Reshaping a minibinder for an Enterobacter tetratricopeptide repeat protein

Target sequence: MSAKGLGVEVDYHKAFEFYMKSALRNYAQAQNNVAFCYVSGQGVKKDYSKAMEWYLKAAQQNHAEAQNNIGVMYEKAEGIPQDYAQVMTWYLKAASNGNANAKKNIGNLYYYGKGVPQDYAKAMEWYESIKNTDIYLPE

Starting binder sequence: DDDDDDLDEDDRRFLRAAARALRRRGGDDAAREAANALYRFFKSKPKSERDRRRRERIKRAFLKAFLNGDEAGLKSLAEELRRR

Folding the sequences together gives this model.
């Protein structure tokens, strides 16, 4: 995401080099960023296999965004066959680590009946759990 | 006094989830009115497969409008449910 601006050539290659240096030092956020670069083709040729490798390194460190992104790769069949059992497994890991997008994604699985029977009550419960990570509950 | 002994099990689960969501969100008159209309509409068990599918469509419409903050959609749903 860095180096992006109107009328300025985005230096995705330089950004990727910075992320890679930190990722090799085992910083989970940098590993997640490197994986995203491989998914999107930003600063490096798109490569879903390498993206998964780097997401897994971050996810093994309980990086919640990386765990969610692995779930997305399975849901979108990005370099791997679609597998809703893996989707749910990874989204649940990310949600347990506080990732709001994962909670929304699980809600969507129930809302649309993807890999689980459609269940609007469960969908609503997952969507509302996002707001319960905020500071106030109505009494 | 909640009297939901005659409610269908799936309808009751949805209504309870909606009630919890409304308590946490607070203050949304259109969503509260739509949920009350749902409760009144679902007081008896579905009479047919067609009625059961209509209830699922209504749940879908409520959930979508509620999550998107669609006040007009919630009001329209409440009005539809009052007419039976």

The 84-residue binder starts with its first and third helices against a mostly helical patch near the target's C-terminus. There, target Tyr111, Tyr120, Ala121, Met124 and Tyr127 offer aromatic and nonpolar surface, bordered by acidic Asp119, Glu125 and Glu128. All structures and binding outcomes here are computed, not measured. Each variant is compared with the parent sequence, meaning the best design up to that point, and every replacement is in the binder.

1. Would R60E+F66N likely compromise the binder's hold? Binder Arg60 lies against target Tyr111 and Tyr120, hydrogen bonding to the latter, while Phe66, also in helix 3, has no steady target contact. Result: Yes, the predicted hold is far weaker. No reliable bound arrangement emerges. Glutamate may suit this acidic region poorly, or losing the ring at 66 may unsettle the binder itself.

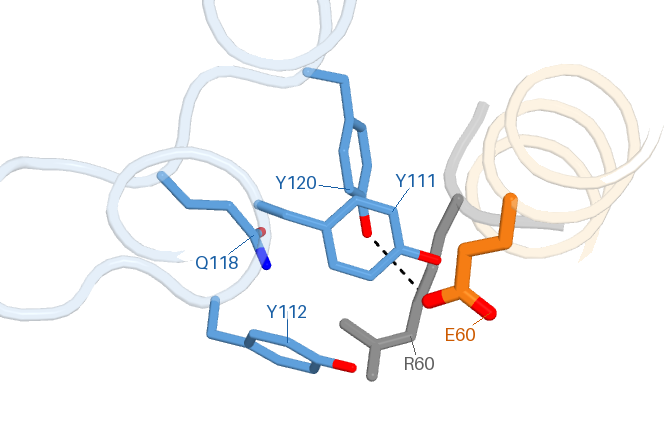
R60E beside target Tyr111 and Tyr120, with the old side chain gray, the new one orange and target residues blue. Only one of the repeated predictions is pictured each time, with dashes for its possible hydrogen bonds; a bond that most other predictions lack is treated as absent in the text.

2. What is the expected affinity change for A17Y+L63Y? Binder Ala17, in helix 1, meets target Met124 and Glu125. Leu63, in helix 3, nestles among target Tyr111, Tyr120, Met124 and Tyr127. Result: A large predicted decrease. The model cannot place the binder with confidence. Both positions are already close to the target, so either tyrosine may be too bulky.

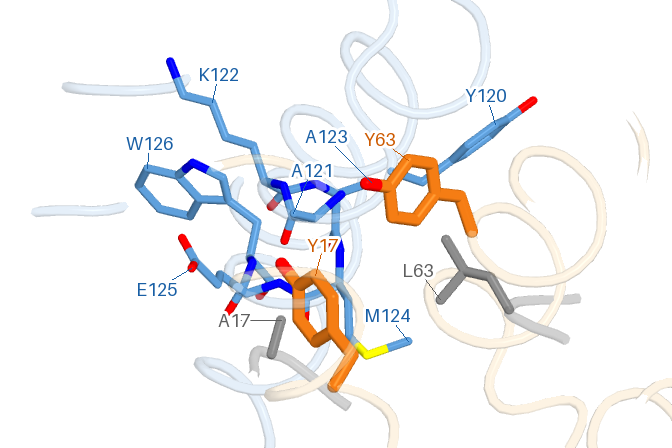
A17Y+L63Y, overlaid on the parent's pose, near target Tyr120, Met124 and Glu125.

3. Is the interaction likely to be reinforced by D5A+N68H? Neither binder Asp5, in a loop, nor Asn68, in helix 3, steadily touches the target. Result: Yes, likely greatly reinforced, and this becomes the parent sequence. His68 reaches target Leu137, while Ala5 makes no steady contact. Binder Lys64 gains a hydrogen bond to the target's Glu139 backbone and Arg25 a salt bridge to Glu128, although Arg60 loses its hydrogen bond. Engaging the target's tail plausibly helps, but neither replacement is tested alone.

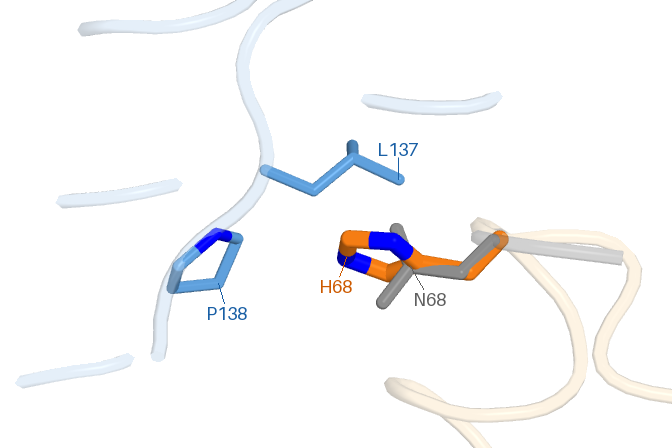
N68H near target Leu137 and Pro138, with the old binder overlaid on the new pose.

4. True or false: S44R+R60K is predicted to make a weaker binder. Binder Ser44 sits in a loop without steady target contact, and Arg60 rests on target Tyr111 and Tyr120. Result: True, it is predicted to be much weaker. Lys60 keeps both tyrosine contacts, Arg44 gains none, and binder Arg20 switches its salt bridge from target Glu125 to Glu128. These modest changes do not explain the drop.

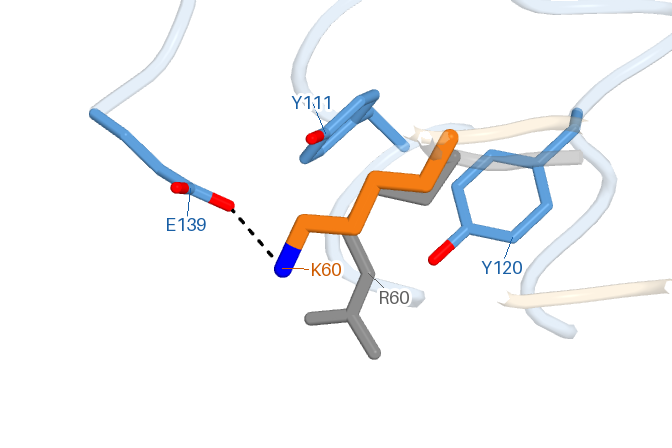
R60K with target Tyr111, Tyr120 and Glu139.

5. With budget only for variants expected to improve binding, does F66N+L67V qualify? Binder Phe66 grazes target Glu128, and Leu67 lies against target Tyr127 and Leu137. Result: It doesn't; computed binding falls sharply. The binder's position becomes uncertain. Valine may be too short to span Leu67's partners, and asparagine removes a ring that could support the binder's fold.

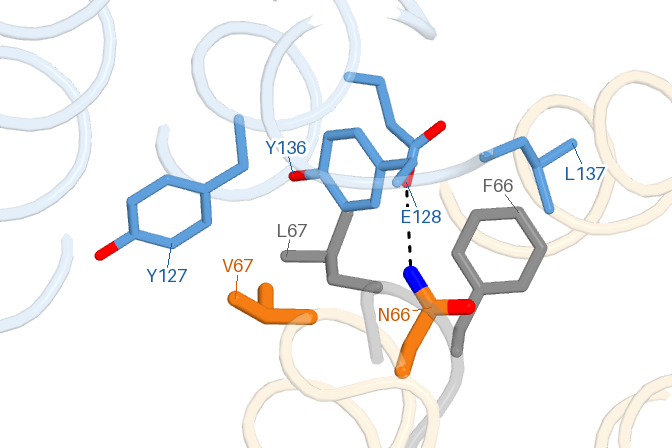
F66N+L67V near target Tyr127, Glu128 and Leu137.

6. Does A17M+R24Y represent an improvement in modelled binding? In helix 1, binder Ala17 faces target Ala121 and Glu125, while Arg24 just brushes Glu128. Result: No, a large predicted regression. No convincing complex forms in the model. Methionine may crowd the space between the helices, and tyrosine removes a positive charge near an acidic side chain.

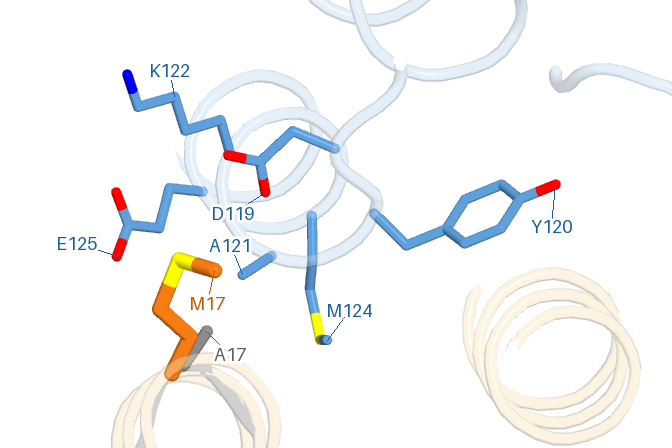
A17M, overlaid on the parent's pose, near target Ala121, Met124 and Glu125.

7. Would R24Q+F66K likely compromise the hold on the target? Binder Arg24 and Phe66 each make only glancing contact with target Glu128. Result: Yes, likely severely. The model finds no dependable docking. Such light contacts explain little, though Phe66 may matter for packing within the binder and Arg24 for longer-range attraction.

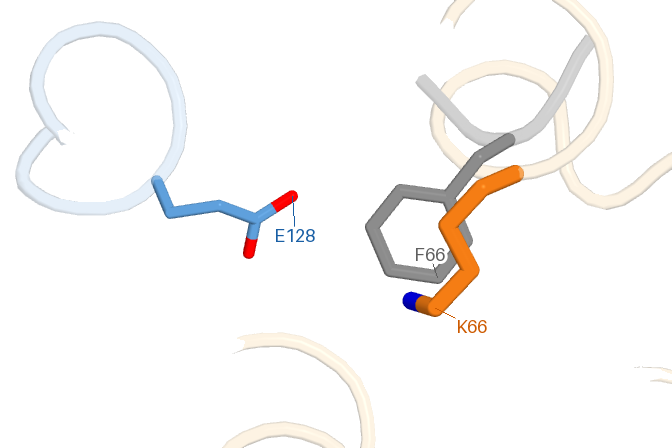
F66K near target Glu128.

8. What affinity change is expected for F14V+L67Y? Binder Phe14, in helix 1, covers target Tyr120, Ala121 and Met124, while Leu67 touches target Tyr127 and Leu137. Result: A steep decrease is predicted. The binding mode is left unresolved. Valine probably covers less of the nonpolar patch, and tyrosine's hydroxyl may be awkward to accommodate at 67.

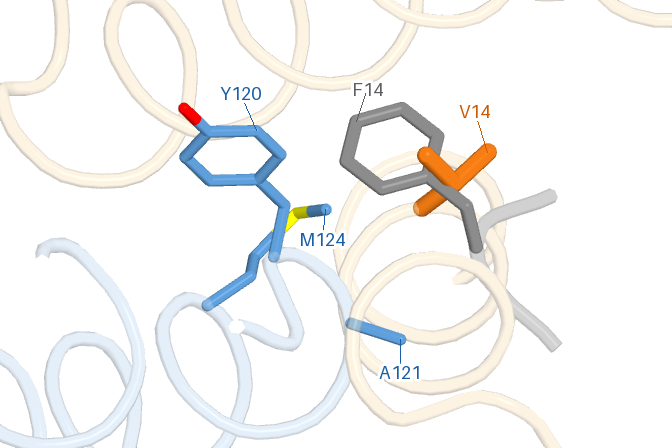
F14V, overlaid on the parent's pose, near target Tyr120, Ala121 and Met124.

9. Is A17N+K64W likely to reinforce the interaction? Binder Ala17 sits against target Ala121 and Glu125. Lys64, in helix 3, touches target Glu139 and hydrogen bonds to its backbone. Result: No, likely badly undermined. The predicted placement is unreliable. Asparagine may be too large for position 17, and tryptophan gives up a charge suited to the target's acidic end.

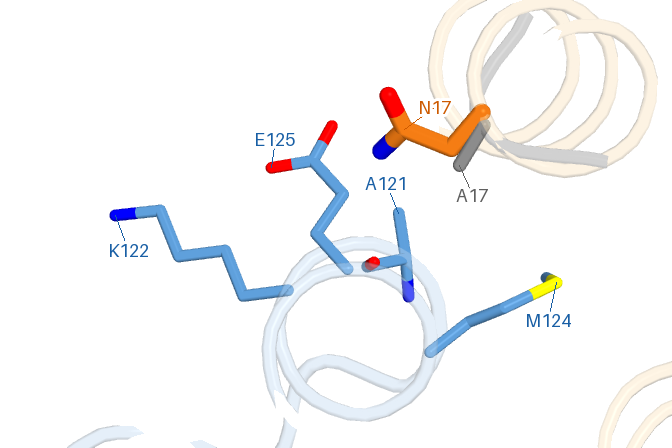
A17N, overlaid on the parent's pose, near target Ala121, Met124 and Glu125.

10. True or false: F14W+R24H is expected to weaken binding. Binder Phe14 rests on target Tyr120, Ala121 and Met124, and Arg24 skims Glu128. Result: True, modelled binding is far weaker. No trustworthy complex is obtained. Tryptophan is aromatic but may be too wide for this spot, and mostly uncharged histidine could also contribute.

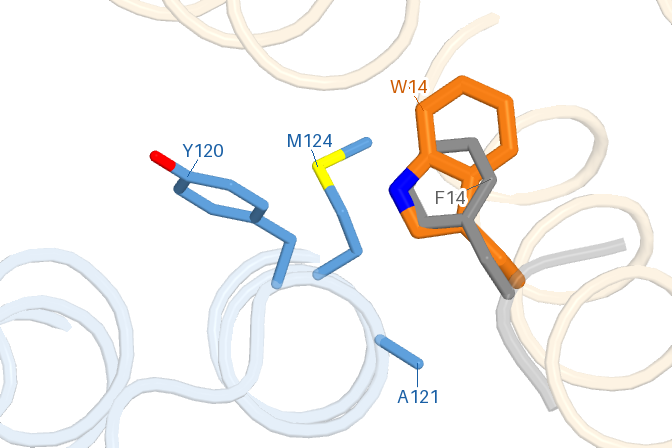
F14W beside target Tyr120, Ala121 and Met124.

11. If only a predicted gain in binding earns a place in the budget, does R60P+L67F qualify? Binder Arg60 contacts target Tyr111 and Tyr120, and Leu67 contacts target Tyr127 and Leu137. Result: It doesn't; predicted binding is about flat, and the parent stays. Pro60 still meets both tyrosines, so arginine is not indispensable here. Phe67 keeps leucine's partners and adds target Met124 and Glu128. That wider coverage might offset a cost of placing proline in a helix.

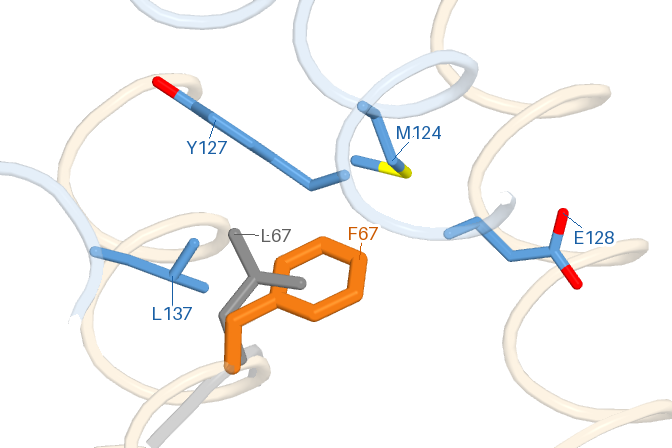
L67F among target Met124, Tyr127, Glu128 and Leu137.

12. Is H68N+E71D an improvement in computed binding? Binder His68 leans on target Leu137, whereas Glu71, in helix 4, has no steady target contact. Result: No, a major regression is predicted. Asn68 only grazes target Tyr136 and Leu137, Asp71 makes no steady contact, and binder Arg24 takes over from Arg25 in pairing with target Glu128. Restoring asparagine may loosen the tail, consistent with variant 3, though aspartate could also weaken helix 4.

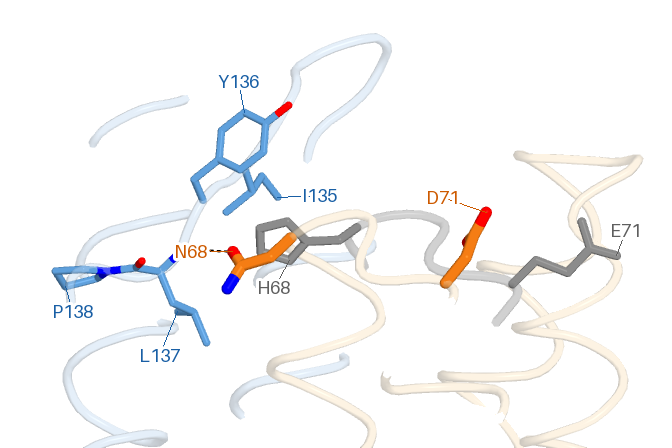
H68N+E71D near target Ile135, Tyr136 and Leu137.

13. Would L63V+L67F likely compromise the binder's grip? Binder Leu63 touches target Tyr111, Tyr120 and Met124, and Leu67 touches target Tyr127 and Leu137. Result: Unlikely; the grip would probably tighten, and this is the new parent sequence. Val63 contacts target Tyr111, Met124 and Tyr127, while Phe67 spreads over Met124, Tyr127 and Glu128. Binder Arg24 replaces Arg25 as the salt bridge partner of Glu128. The smaller valine may make room for the ring one helical turn away.

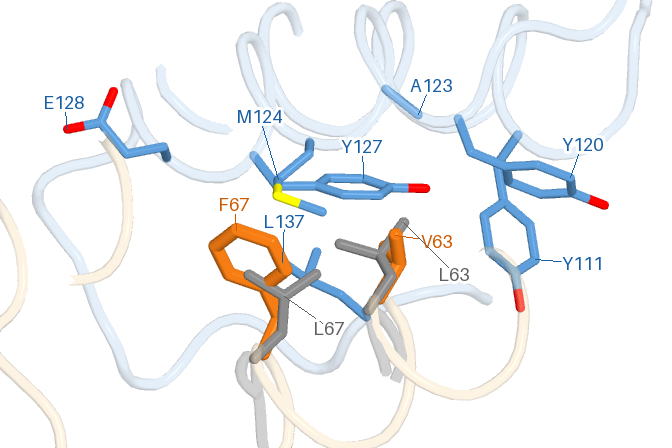
L63V+L67F among target Tyr111, Met124, Tyr127 and Glu128.

14. How is affinity expected to change with E56Q+K59F? In helix 3, binder Glu56 lightly touches target Tyr120, and Lys59 lies against it. Result: A large computed decrease. Phe59 still meets Tyr120, Gln56 has no steady contact, and the binder shifts. Helix 1 loses contacts with target Ala121 and Met124, and binder Asp10 approaches target Asp119. Poorer packing and repulsion between those acids may account for the loss.

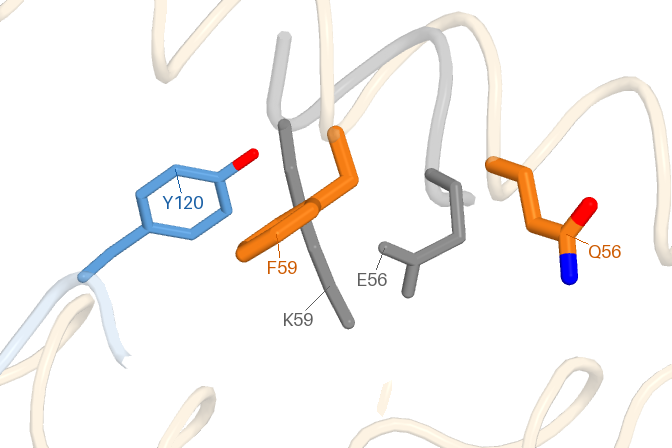
E56Q+K59F near target Tyr120, with the old binder overlaid on the new pose.

15. Is the interaction likely to be strengthened by F14E+R24H? Binder Phe14 covers target Tyr120, Ala121 and Met124, and Arg24 now forms a salt bridge with Glu128. Result: No, likely much weakened. The model settles on no credible arrangement. Glutamate would bring charge onto a nonpolar patch, while histidine would probably forfeit the salt bridge.

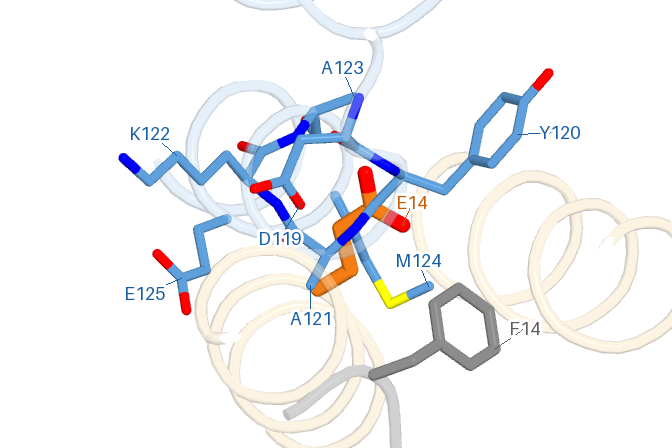
F14E, overlaid on the parent's pose, near target Tyr120, Ala121 and Met124.

16. True or false: F66Y+H68S is expected to make a weaker binder. Binder Phe66 has no steady target contact. His68 touches target Tyr136 and Leu137 and hydrogen bonds to the Leu137 backbone. Result: False, it is predicted to be stronger and becomes the parent sequence. Tyr66 also lacks steady contact, and Ser68 only brushes target Asp134 and Ile135. However, binder Phe67 gains a backbone-to-backbone hydrogen bond with target Ile135, Arg25 bonds to the Thr133 backbone, and Lys64 forms a salt bridge with Glu139. Serine may let the tail settle closer, though its effect cannot be separated from tyrosine's.

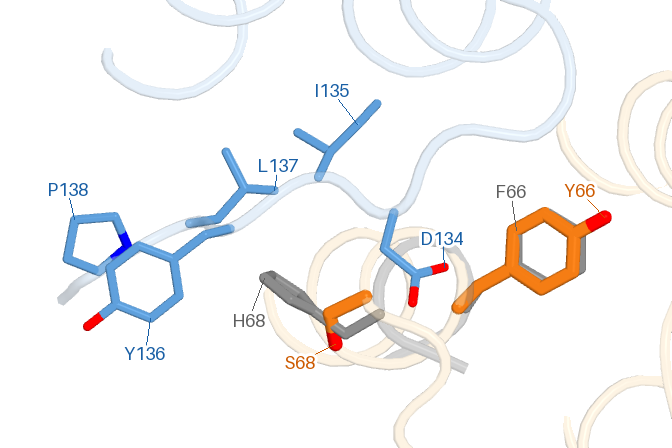
F66Y+H68S near target Asp134, Ile135 and Leu137.

17. On a budget reserved for variants predicted to bind better, does F14L+A17V qualify? Binder Phe14 and Ala17 both touch target Ala121 and Met124, with Phe14 also reaching Tyr120. Result: It doesn't; predicted binding drops steeply. The docking becomes doubtful. Both replacements are nonpolar, which suggests that shape matters: leucine lacks the flat ring, and branched valine needs more room than alanine.

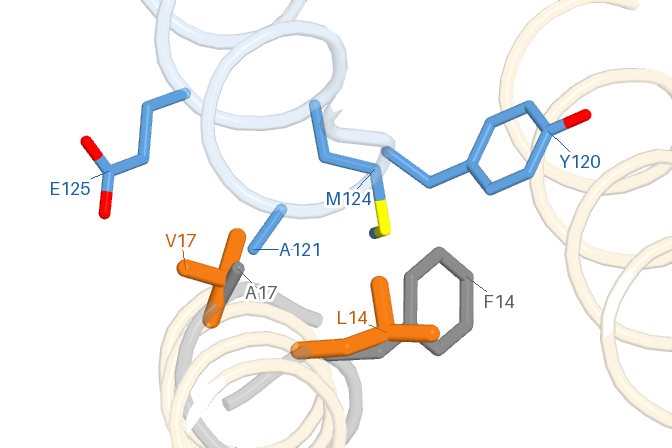
F14L+A17V beside target Tyr120, Ala121 and Met124.

18. Does R60L+K64P improve predicted binding to the target? Binder Arg60 packs against and hydrogen bonds with target Tyr111 and Tyr120. Lys64 touches target Leu137, bonds to its backbone and pairs with Glu139. Result: No, a large regression is computed. The complex cannot be modelled reliably. Neither new side chain can supply those polar interactions, and proline may distort helix 3 at this point.

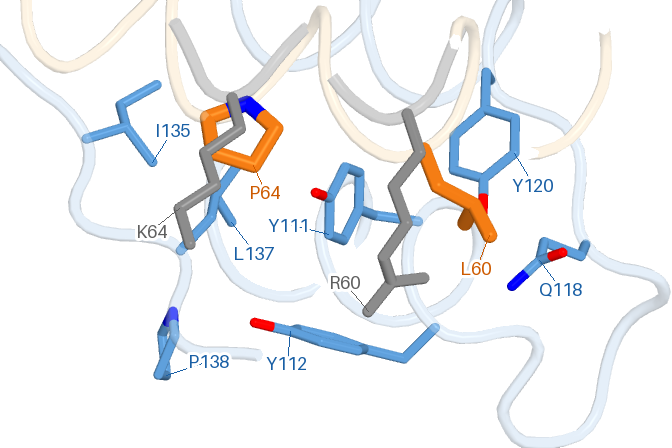
R60L+K64P, overlaid on the parent's pose, near target Tyr111, Tyr120 and Leu137.

The best design overall is variant 16, which carries D5A+L63V+F66Y+L67F+N68S relative to the start. Its interface is modelled with confidence, and its predicted binding is far better than the starting binder's.

Final binder sequence: DDDDADLDEDDRRFLRAAARALRRRGGDDAAREAANALYRFFKSKPKSERDRRRRERIKRAFVKAYFSGDEAGLKSLAEELRRR

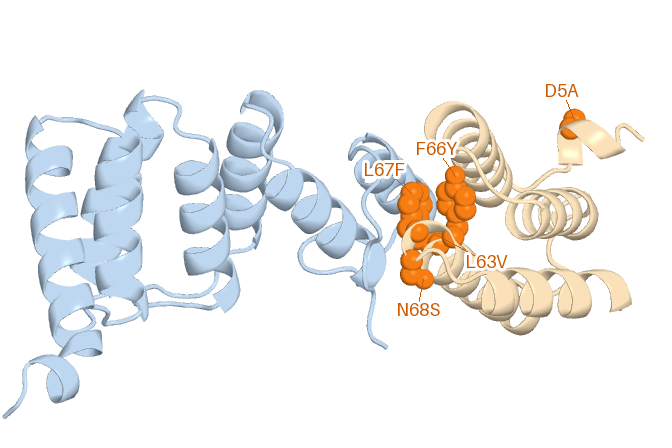
The final complex, with the target pale blue, the binder pale orange and side chains that differ from the start as orange spheres.

What does this target want from a binder? Since the replacements come in pairs, preferences at single positions are inferences. The predictions favor close nonpolar packing around target Met124 and the nearby tyrosines. On the binder, that means phenylalanine at 14, tiny alanine at 17, and compact valine at 63 paired with phenylalanine at 67. An aromatic ring is favored at 66 despite little direct contact.

Around this core, the predictions favor positive binder side chains: Arg13 for target Asp119, Arg20 or Arg24 for Glu128, Lys64 for Glu139, and Lys59 and Arg60 along Tyr120. Binder Arg25, Lys64 and the Phe67 backbone hydrogen bond to the backbone of the target's tail, with small serine alongside at 68. The changes to avoid, as predicted in the pairs tried, are enlarging Ala17, replacing Phe14, Arg24 or Lys64, removing the ring at 66, and placing tyrosine at 63 or 67.